# Editing a nanobody against a FeoA-like protein

The target was a bacterial ferrous iron transporter FeoA-like domain-containing protein.

Target sequence: MTASTLATSPLNTTARITDLKGDKVIVSRLREIGFVRGEEVQVRGRAPFGEPILVEIRGAVVALRKTEALCVQL

Starting nanobody, numbered sequentially along the chain: QVQLVETGGGLVQPGGSLKLSCAASGSTSGIYIMGWYRQAPGKQRELVATMVSDTFSLSEDSVKGRFTISRDNAKNTVYLQMNSLKPEDTAVYYCNAQPRYNPRLQYWGQGTQVTVSS

A model of the two together, with the target as the first chain:
């Protein structure tokens, strides 16, 4: 286990979402855009100040703030 | 609504260069990420390069050093400069755009064919 959330996932490493935890507004929004249990994700990059974090999901790259990525359990 | 139009594809010999352009029109003020994807026959669509605003970009390892993404936010246009083209770069290249605060509203262009062949 090299990462517990998407925020700390190594670059270009496919991981599977186990749960979403944290602020309910953030979690609800993440579910709406496709971050759900069982979905495969991959961090493709992080901007110089640590965010946005670029995440590939369902074949396209989306940008997450660090607070959003912390809600995604791996 | 946002419409994306790719241009610049074509047939080129190995080692050649092409520059792709993708212009966004419509309600473009919220576009945050623009990028290029490609799909070769029989393969899944894959990321080539993507750019957040005009300051942060990333590219796939297979194209690093050969392809450069750039963008003109005033024109809502993203470019892909492709150098040292190889036959394995042959694919339909698609432009993608999305806003920061509603990434479900991803927009895709129609694609432009790039063929690298002797």
């Amino acid at each position: 286990m090299t990462a517990s959330t998407l925020a700390t996932s190594p670059l270009n490493t496919t991981a599977r979402i186990t749960d979403l935890k944290g602020d309910k507004v953030i979690v609800s929004r993440l579910r709406e855009i496709g971050f759900v249990r069982g979905e495969e994700v991959q961090v493709r990059g992080r901007a110089p100040f640590g965010e946005p974090i670029l995440v590939e999901i369902r074949g396209a790259v989306v940008a997450l703030r660090k607070t959003e990525a912390l809600c995604v359990q791996l | 609504q946002v419409q994306l139009v790719e241009t610049g594809g074509g047939l080129v010999q190995p080692g050649g260069s092409l520059k792709l352009s993708c212009a966004a029109s419509g309600s473009t003020s919220g576009i945050y990420i623009m990028g290029w994807y490609r799909q070769a026959p029989g393969k899944q669509r894959e990321l080539v390069a993507t750019m957040v605003s005009d300051t942060f970009s990333l590219s796939e390892d297979s194209v690093k050093g050969r392809f450069t993404i750039s963008r003109d936010n005033a024109k809502n246009t993203v470019y892909l400069q492709m150098n040292s083209l190889k036959p394995e770069d042959t694919a339909v290249y698609y432009c993608n755009a999305q806003p920061r605060y509603n990434p479900r509203l991803q927009y895709w262009g129609q694609g432009t064919q790039v063929t690298v062949s002797s």

Every structure and every effect on binding described here came from computation, not from experiment.

## 1. Phe56Gln + Arg104Ala

This pair of binder edits was expected to reduce affinity greatly relative to the starting design. In CDR2, Phe56 had rested against target Arg46, Ala47 and Leu54. In CDR3, Arg104 had touched target Ile33 and formed a salt bridge with target Glu32. The candidate could not be placed reliably on the target, and the starting design remained the current lead.

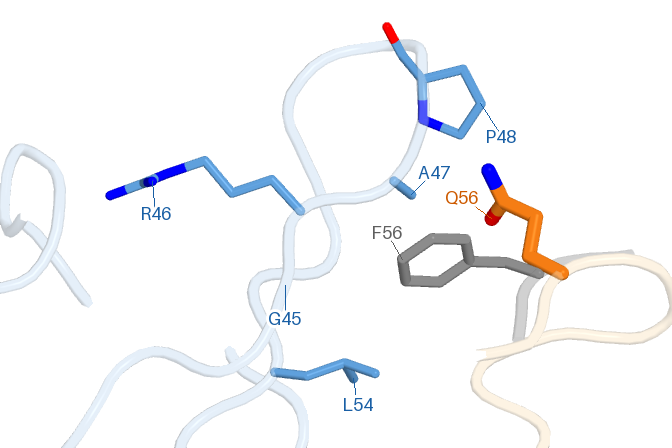
Phe56Gln overlaid on the earlier pose, with the old side chain gray, the new one orange and target residues, including Arg46, Ala47 and Leu54, blue. In every panel, a dashed line is a polar contact in that particular model; a bond that most other predictions lack is treated as absent in the text.

## 2. Ile33Tyr + Phe56Tyr + Pro103Ser

A large reduction in affinity was expected here too. Binder Ile33, in CDR1, had lain against target Val62 and Ala63, and binder Pro103 against the target's own Ile33. All three edits put hydroxyl groups at nonpolar contacts, but without a trustworthy model of the complex, the cause stayed unclear.

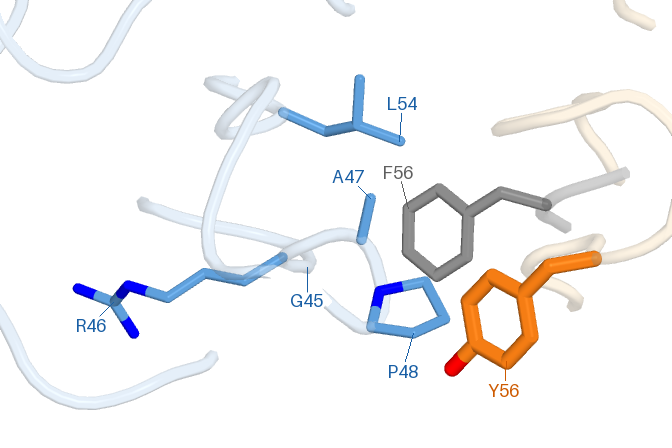
Phe56Tyr beside target Arg46, Ala47 and Leu54.

## 3. Pro103Arg + Arg104His

This candidate was expected to enhance affinity and became the current lead. Arg103 kept proline's contact with target Ile33, while adding a hydrogen bond to the backbone of target Ala63 and a salt bridge with target Glu68. His104 still touched target Ile33 but gave up target Glu32. The new bonds plausibly outweighed both that loss and the like charge of nearby target Arg65.

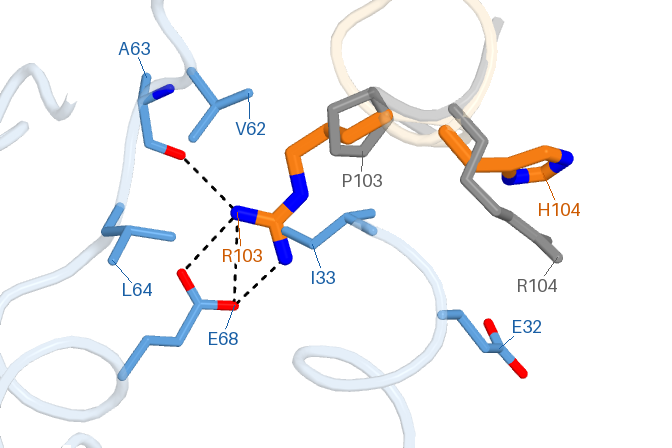
Pro103Arg + Arg104His with target Glu32, Ile33, Ala63 and Glu68.

## 4. Gln98Met

Methionine at this CDR3 position was expected to reduce affinity. It still touched target Val62, but its nonpolar side chain could not reproduce glutamine's hydrogen bond to the backbone of target Val61. Binder Arg103 also lost its backbone bond, and a new hydrogen bond between binder Tyr101 and target Arg65 apparently did not compensate.

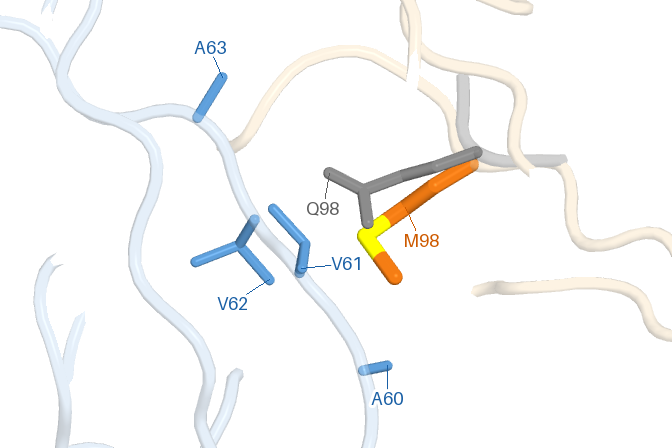
Gln98Met against target Val61, Val62 and Ala63.

## 5. Leu58Tyr

Affinity was expected to fall with this CDR2 edit. Leucine had touched both Arg44 and Leu54 of the target. Tyrosine kept the first contact and hydrogen-bonded to target Asn12, but left target Leu54, suggesting that the nonpolar contact was worth more than the added polar one.

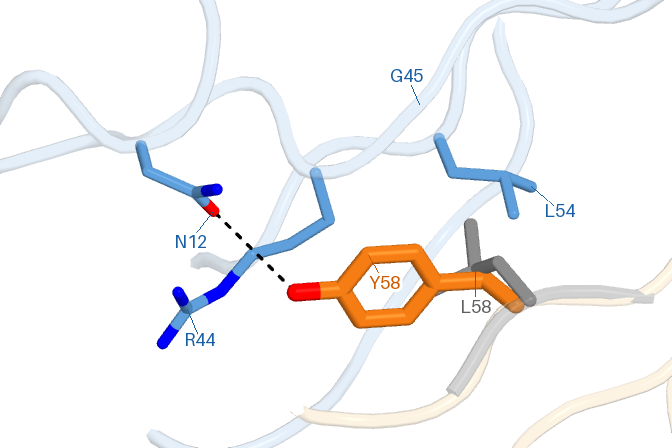
Leu58Tyr with target Asn12, Arg44 and Leu54.

## 6. Tyr32Thr + Ile33Pro + His104Trp

Together, these edits were expected to reduce affinity sharply. In CDR1, Thr32 lost tyrosine's contact with target Ala63, and Pro33 no longer reached target Val62. The bulky Trp104 spread across target Arg29, Leu30, Ile33 and Glu68, while binder Arg103 came away from target Ile33. Wider coverage by one residue did not rescue the combination.

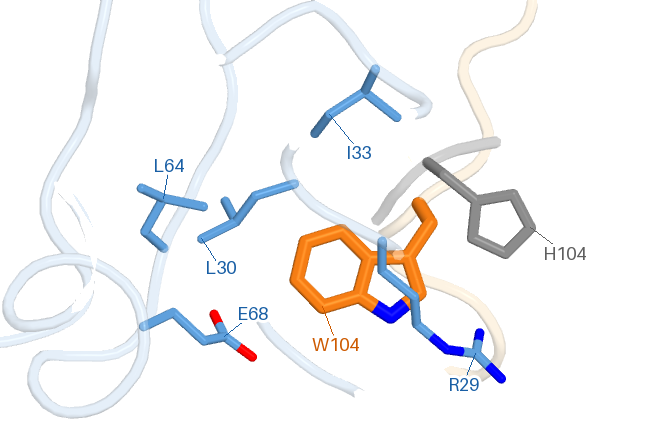
His104Trp near target Arg29, Leu30, Ile33 and Glu68, with the old binder overlaid on the new pose.

## 7. Gln98Phe

This edit was expected to reduce affinity. Like methionine, phenylalanine preserved contact with target Val62 but forfeited the backbone bond to target Val61. Binder Arg103 lost both its hydrogen bond and its salt bridge. The two replacements suggested that Gln98 anchored the binder directly and also helped to position CDR3.

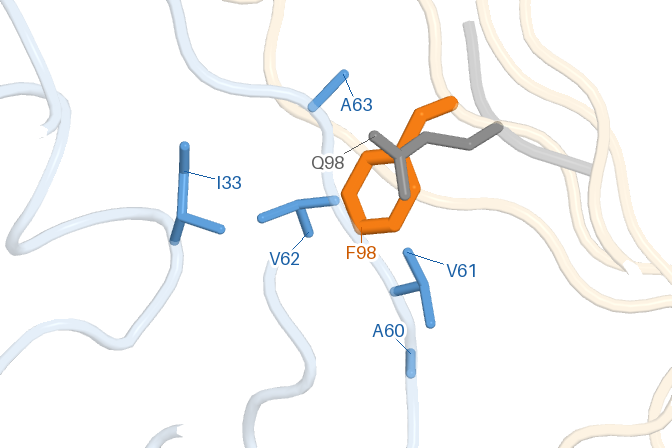
Gln98Phe beside target Ile33, Val61 and Val62.

## 8. Tyr32Asp + Ser57Thr + Arg103Leu

Much lower affinity was expected for this candidate. Asp32 dropped the contact with target Ala63, while binder position 57 made no lasting contact before or after. Leu103 lay against target Ile33 and Leu64 but could form neither of arginine's polar bonds. Either loss could have contributed.

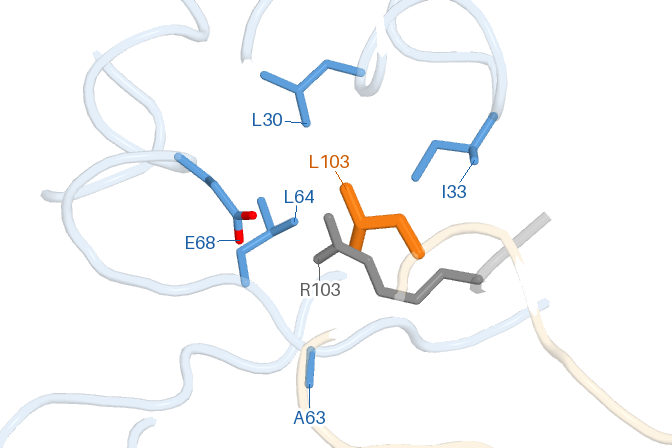
Arg103Leu among target Ile33, Ala63, Leu64 and Glu68.

## 9. Phe56Tyr + Arg103Ile + His104Tyr

The expected result was a steep reduction in affinity. Tyr56 retained phenylalanine's contacts and added a hydrogen bond to the backbone of target Arg46, and Tyr104 stayed on target Ile33. Ile103 lost the bonds to target Ala63 and Glu68, which made it the likeliest cause, although it was not tested alone.

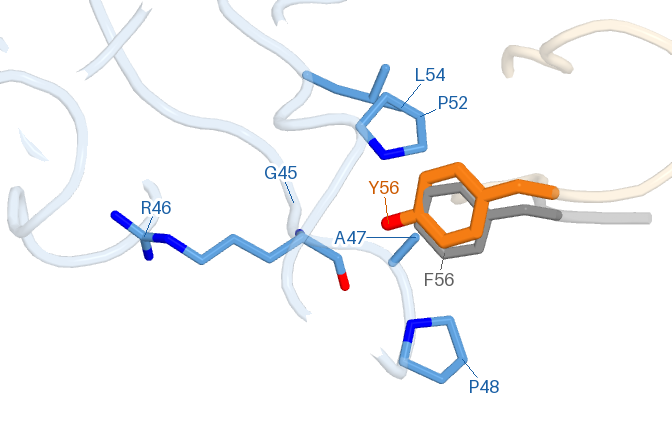
Phe56Tyr with target Arg46, Ala47 and Leu54.

## 10. Phe56Gln

On its own, this edit was expected to reduce affinity greatly. With the ring that had covered target Arg46, Ala47 and Leu54 gone, no dependable binding arrangement emerged. A flexible, polar amide was probably a poor substitute for a broad hydrophobic face. This edit may also have been enough to account for the first candidate's outcome.

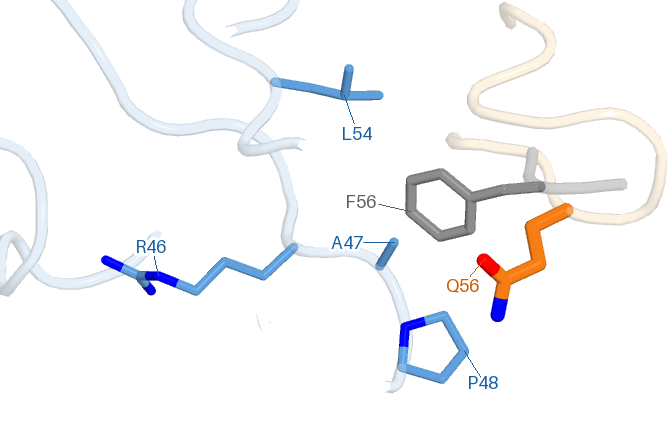
Phe56Gln overlaid on the earlier pose, near target Arg46, Ala47, Pro48 and Leu54.

## 11. Ile33Met + Thr50Ser + Leu58Asn

Affinity was expected to drop steeply, and the candidate's position on the target was uncertain. Binder Ile33 had covered target Val62 and Ala63, Thr50 had grazed target Leu54, and Leu58 had met target Arg44 and Leu54. Polar asparagine may have suited this largely nonpolar patch poorly, but the three effects could not be separated.

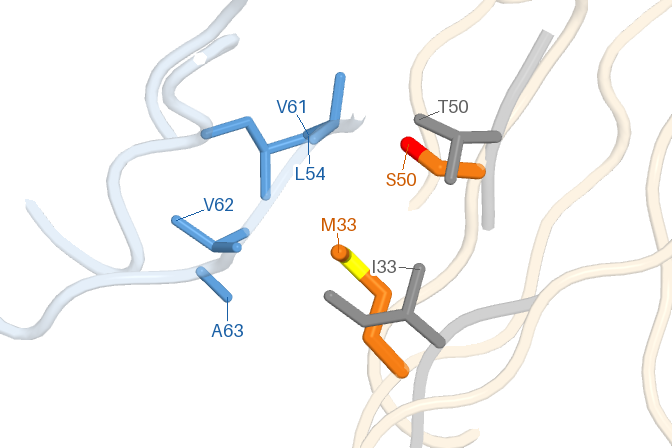
Ile33Met + Thr50Ser with target Leu54, Val61, Val62 and Ala63.

## 12. Leu58Val

Valine was expected to enhance affinity, and it joined Arg103 and His104 in the current lead. It kept both of leucine's partners, target Arg44 and Leu54. Around it, binder Leu47 gained contact with target Arg44, Thr50 with target Val61, and Phe56 with target Gly45. The shorter hydrophobic side chain seemingly let its neighbors settle closer.

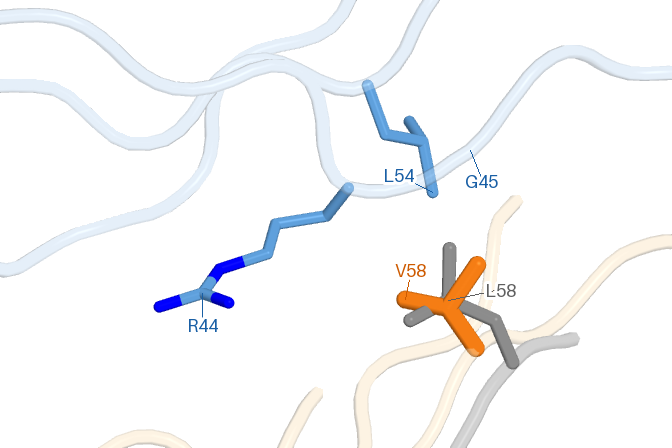
Leu58Val beside target Arg44, Gly45 and Leu54.

## 13. Ile33Leu + Asn102Asp + Gln106Lys

These edits were expected to leave affinity about unchanged and were not carried forward. Leu33 kept target Val62 and traded target Ala63 for Val61. In CDR3, position 102 still had no stable partner, while Lys106 leaned on target Ala60, which glutamine had only brushed. The effects may have been small or may have cancelled.

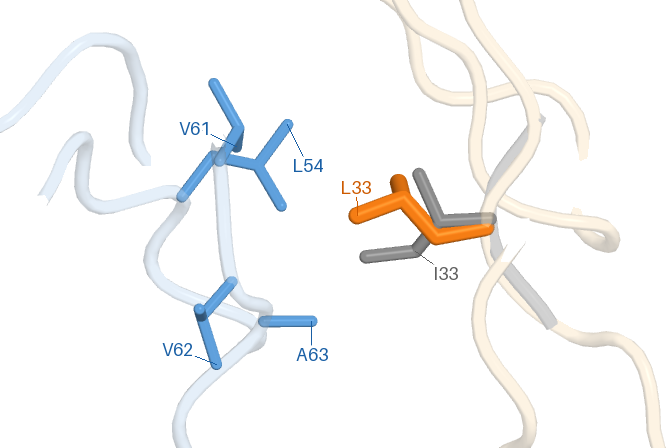
Ile33Leu against target Val61, Val62 and Ala63.

## 14. Phe56Met + Arg103Tyr

This pairing was expected to reduce affinity severely. Met56 reached the same target residues as phenylalanine, though without a flat ring. Tyr103 touched target Arg29, Ile33 and Glu68, but lacked the salt bridge and the backbone bond to target Ala63. Merely touching the glutamate was probably no substitute for pairing with its charge, though either edit could have mattered.

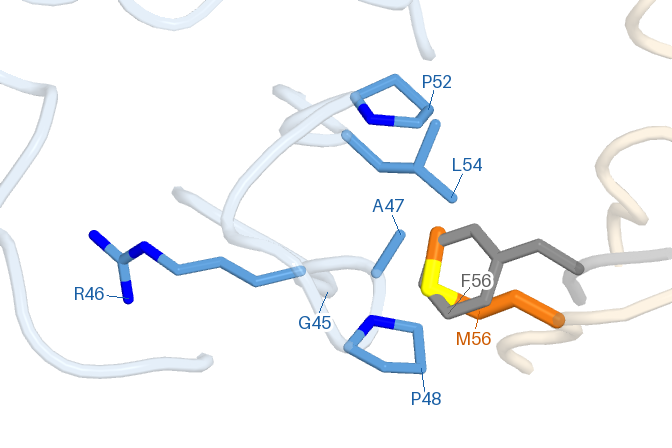
Phe56Met with target Gly45, Arg46, Ala47 and Leu54.

## 15. Arg103Leu

Reduced affinity was expected from this single edit. Leucine held on to target Ile33 but lost the bonds to target Ala63 and Glu68, and binder His104 slipped off target Ile33. By isolating position 103, this candidate gave the clearest support for the value of arginine's charged, hydrogen-bonding tip.

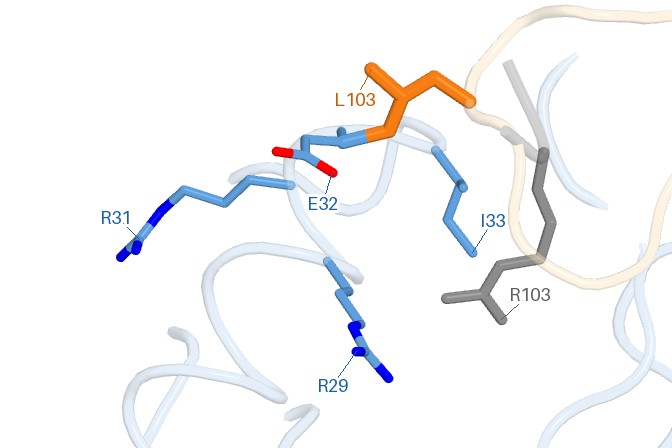
Arg103Leu near target Arg29, Glu32 and Ile33, with the old binder overlaid on the new pose.

## 16. Ile33Leu + Val52Thr + His104Arg

This combination was expected to enhance affinity, and all three edits entered the current lead. Leu33 added target Leu54 and Val61 to the existing contacts with target Val62 and Ala63. In CDR2, Thr52 only skimmed target Pro52 and Leu54, whereas valine had sat against the latter. Arg104 kept target Ile33 and regained contact with target Glu32, without the original salt bridge. Broader packing was a plausible explanation, but no single edit could be credited.

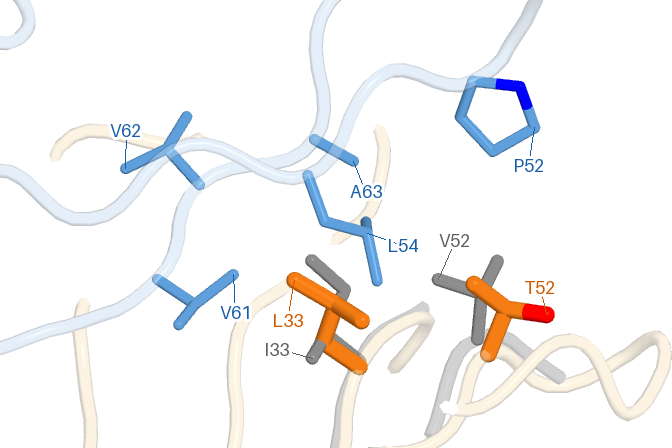
Ile33Leu + Val52Thr with target Pro52, Leu54, Val61, Val62 and Ala63.

## 17. Val58Leu

Restoring leucine was expected to reduce affinity, so valine stayed. Both side chains touched target Arg44 and Leu54, but with leucine, binder Leu47 lost target Arg44 and Thr50 lost target Val61. Those same contacts had appeared with valine, strengthening the inference that a compact residue here improved its neighbors' fit.

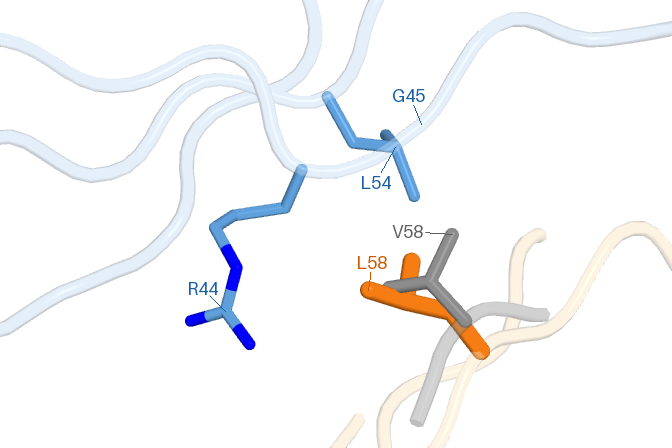
Val58Leu beside target Arg44, Gly45 and Leu54.

## The final design and what the predictions favored

Candidate 16 was the best overall, with much higher expected affinity than the start. It carried Ile33Leu + Val52Thr + Leu58Val + Pro103Arg, position 104 having returned to arginine.

Final sequence: QVQLVETGGGLVQPGGSLKLSCAASGSTSGIYLMGWYRQAPGKQRELVATMTSDTFSVSEDSVKGRFTISRDNAKNTVYLQMNSLKPEDTAVYYCNAQPRYNRRLQYWGQGTQVTVSS

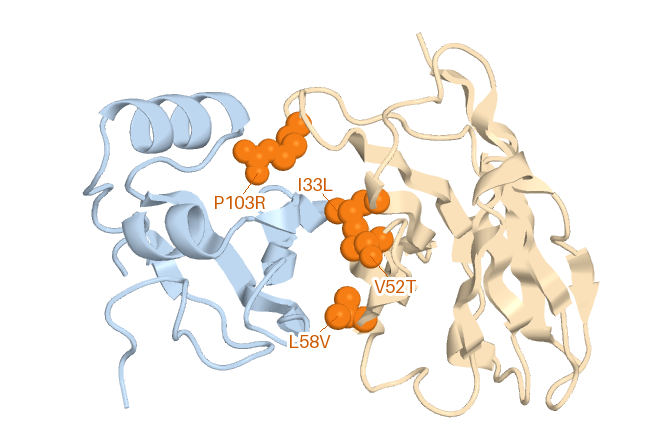
The final complex, with the target pale blue, the binder pale orange and side chains that differ from the start as orange spheres.

The predictions favored hydrophobic coverage of the target's strands around Leu54 and Val61 to Ala63. The binder supplied it with phenylalanine at 56, a compact valine at 58, and leucine or isoleucine at 33. They also favored two polar anchors: Gln98, bonded to the backbone of target Val61, and Arg103, linked to target Glu68 and the backbone of target Ala63.

In the final model, binder Tyr32 rested on target Ala63, and Arg104 on target Glu32 and Ile33. The unedited framework contributed as well, including a hydrogen bond from Tyr37 to the backbone of target Val61 and a salt bridge from Glu60 to target Arg44.

Single edits argued against glutamine at binder position 56, larger side chains at 58, and nonpolar replacements at 98 or 103. Replacing Tyr32, or putting tyrosine or methionine at 56, was tried only in combinations that fared poorly, so those warnings were less certain.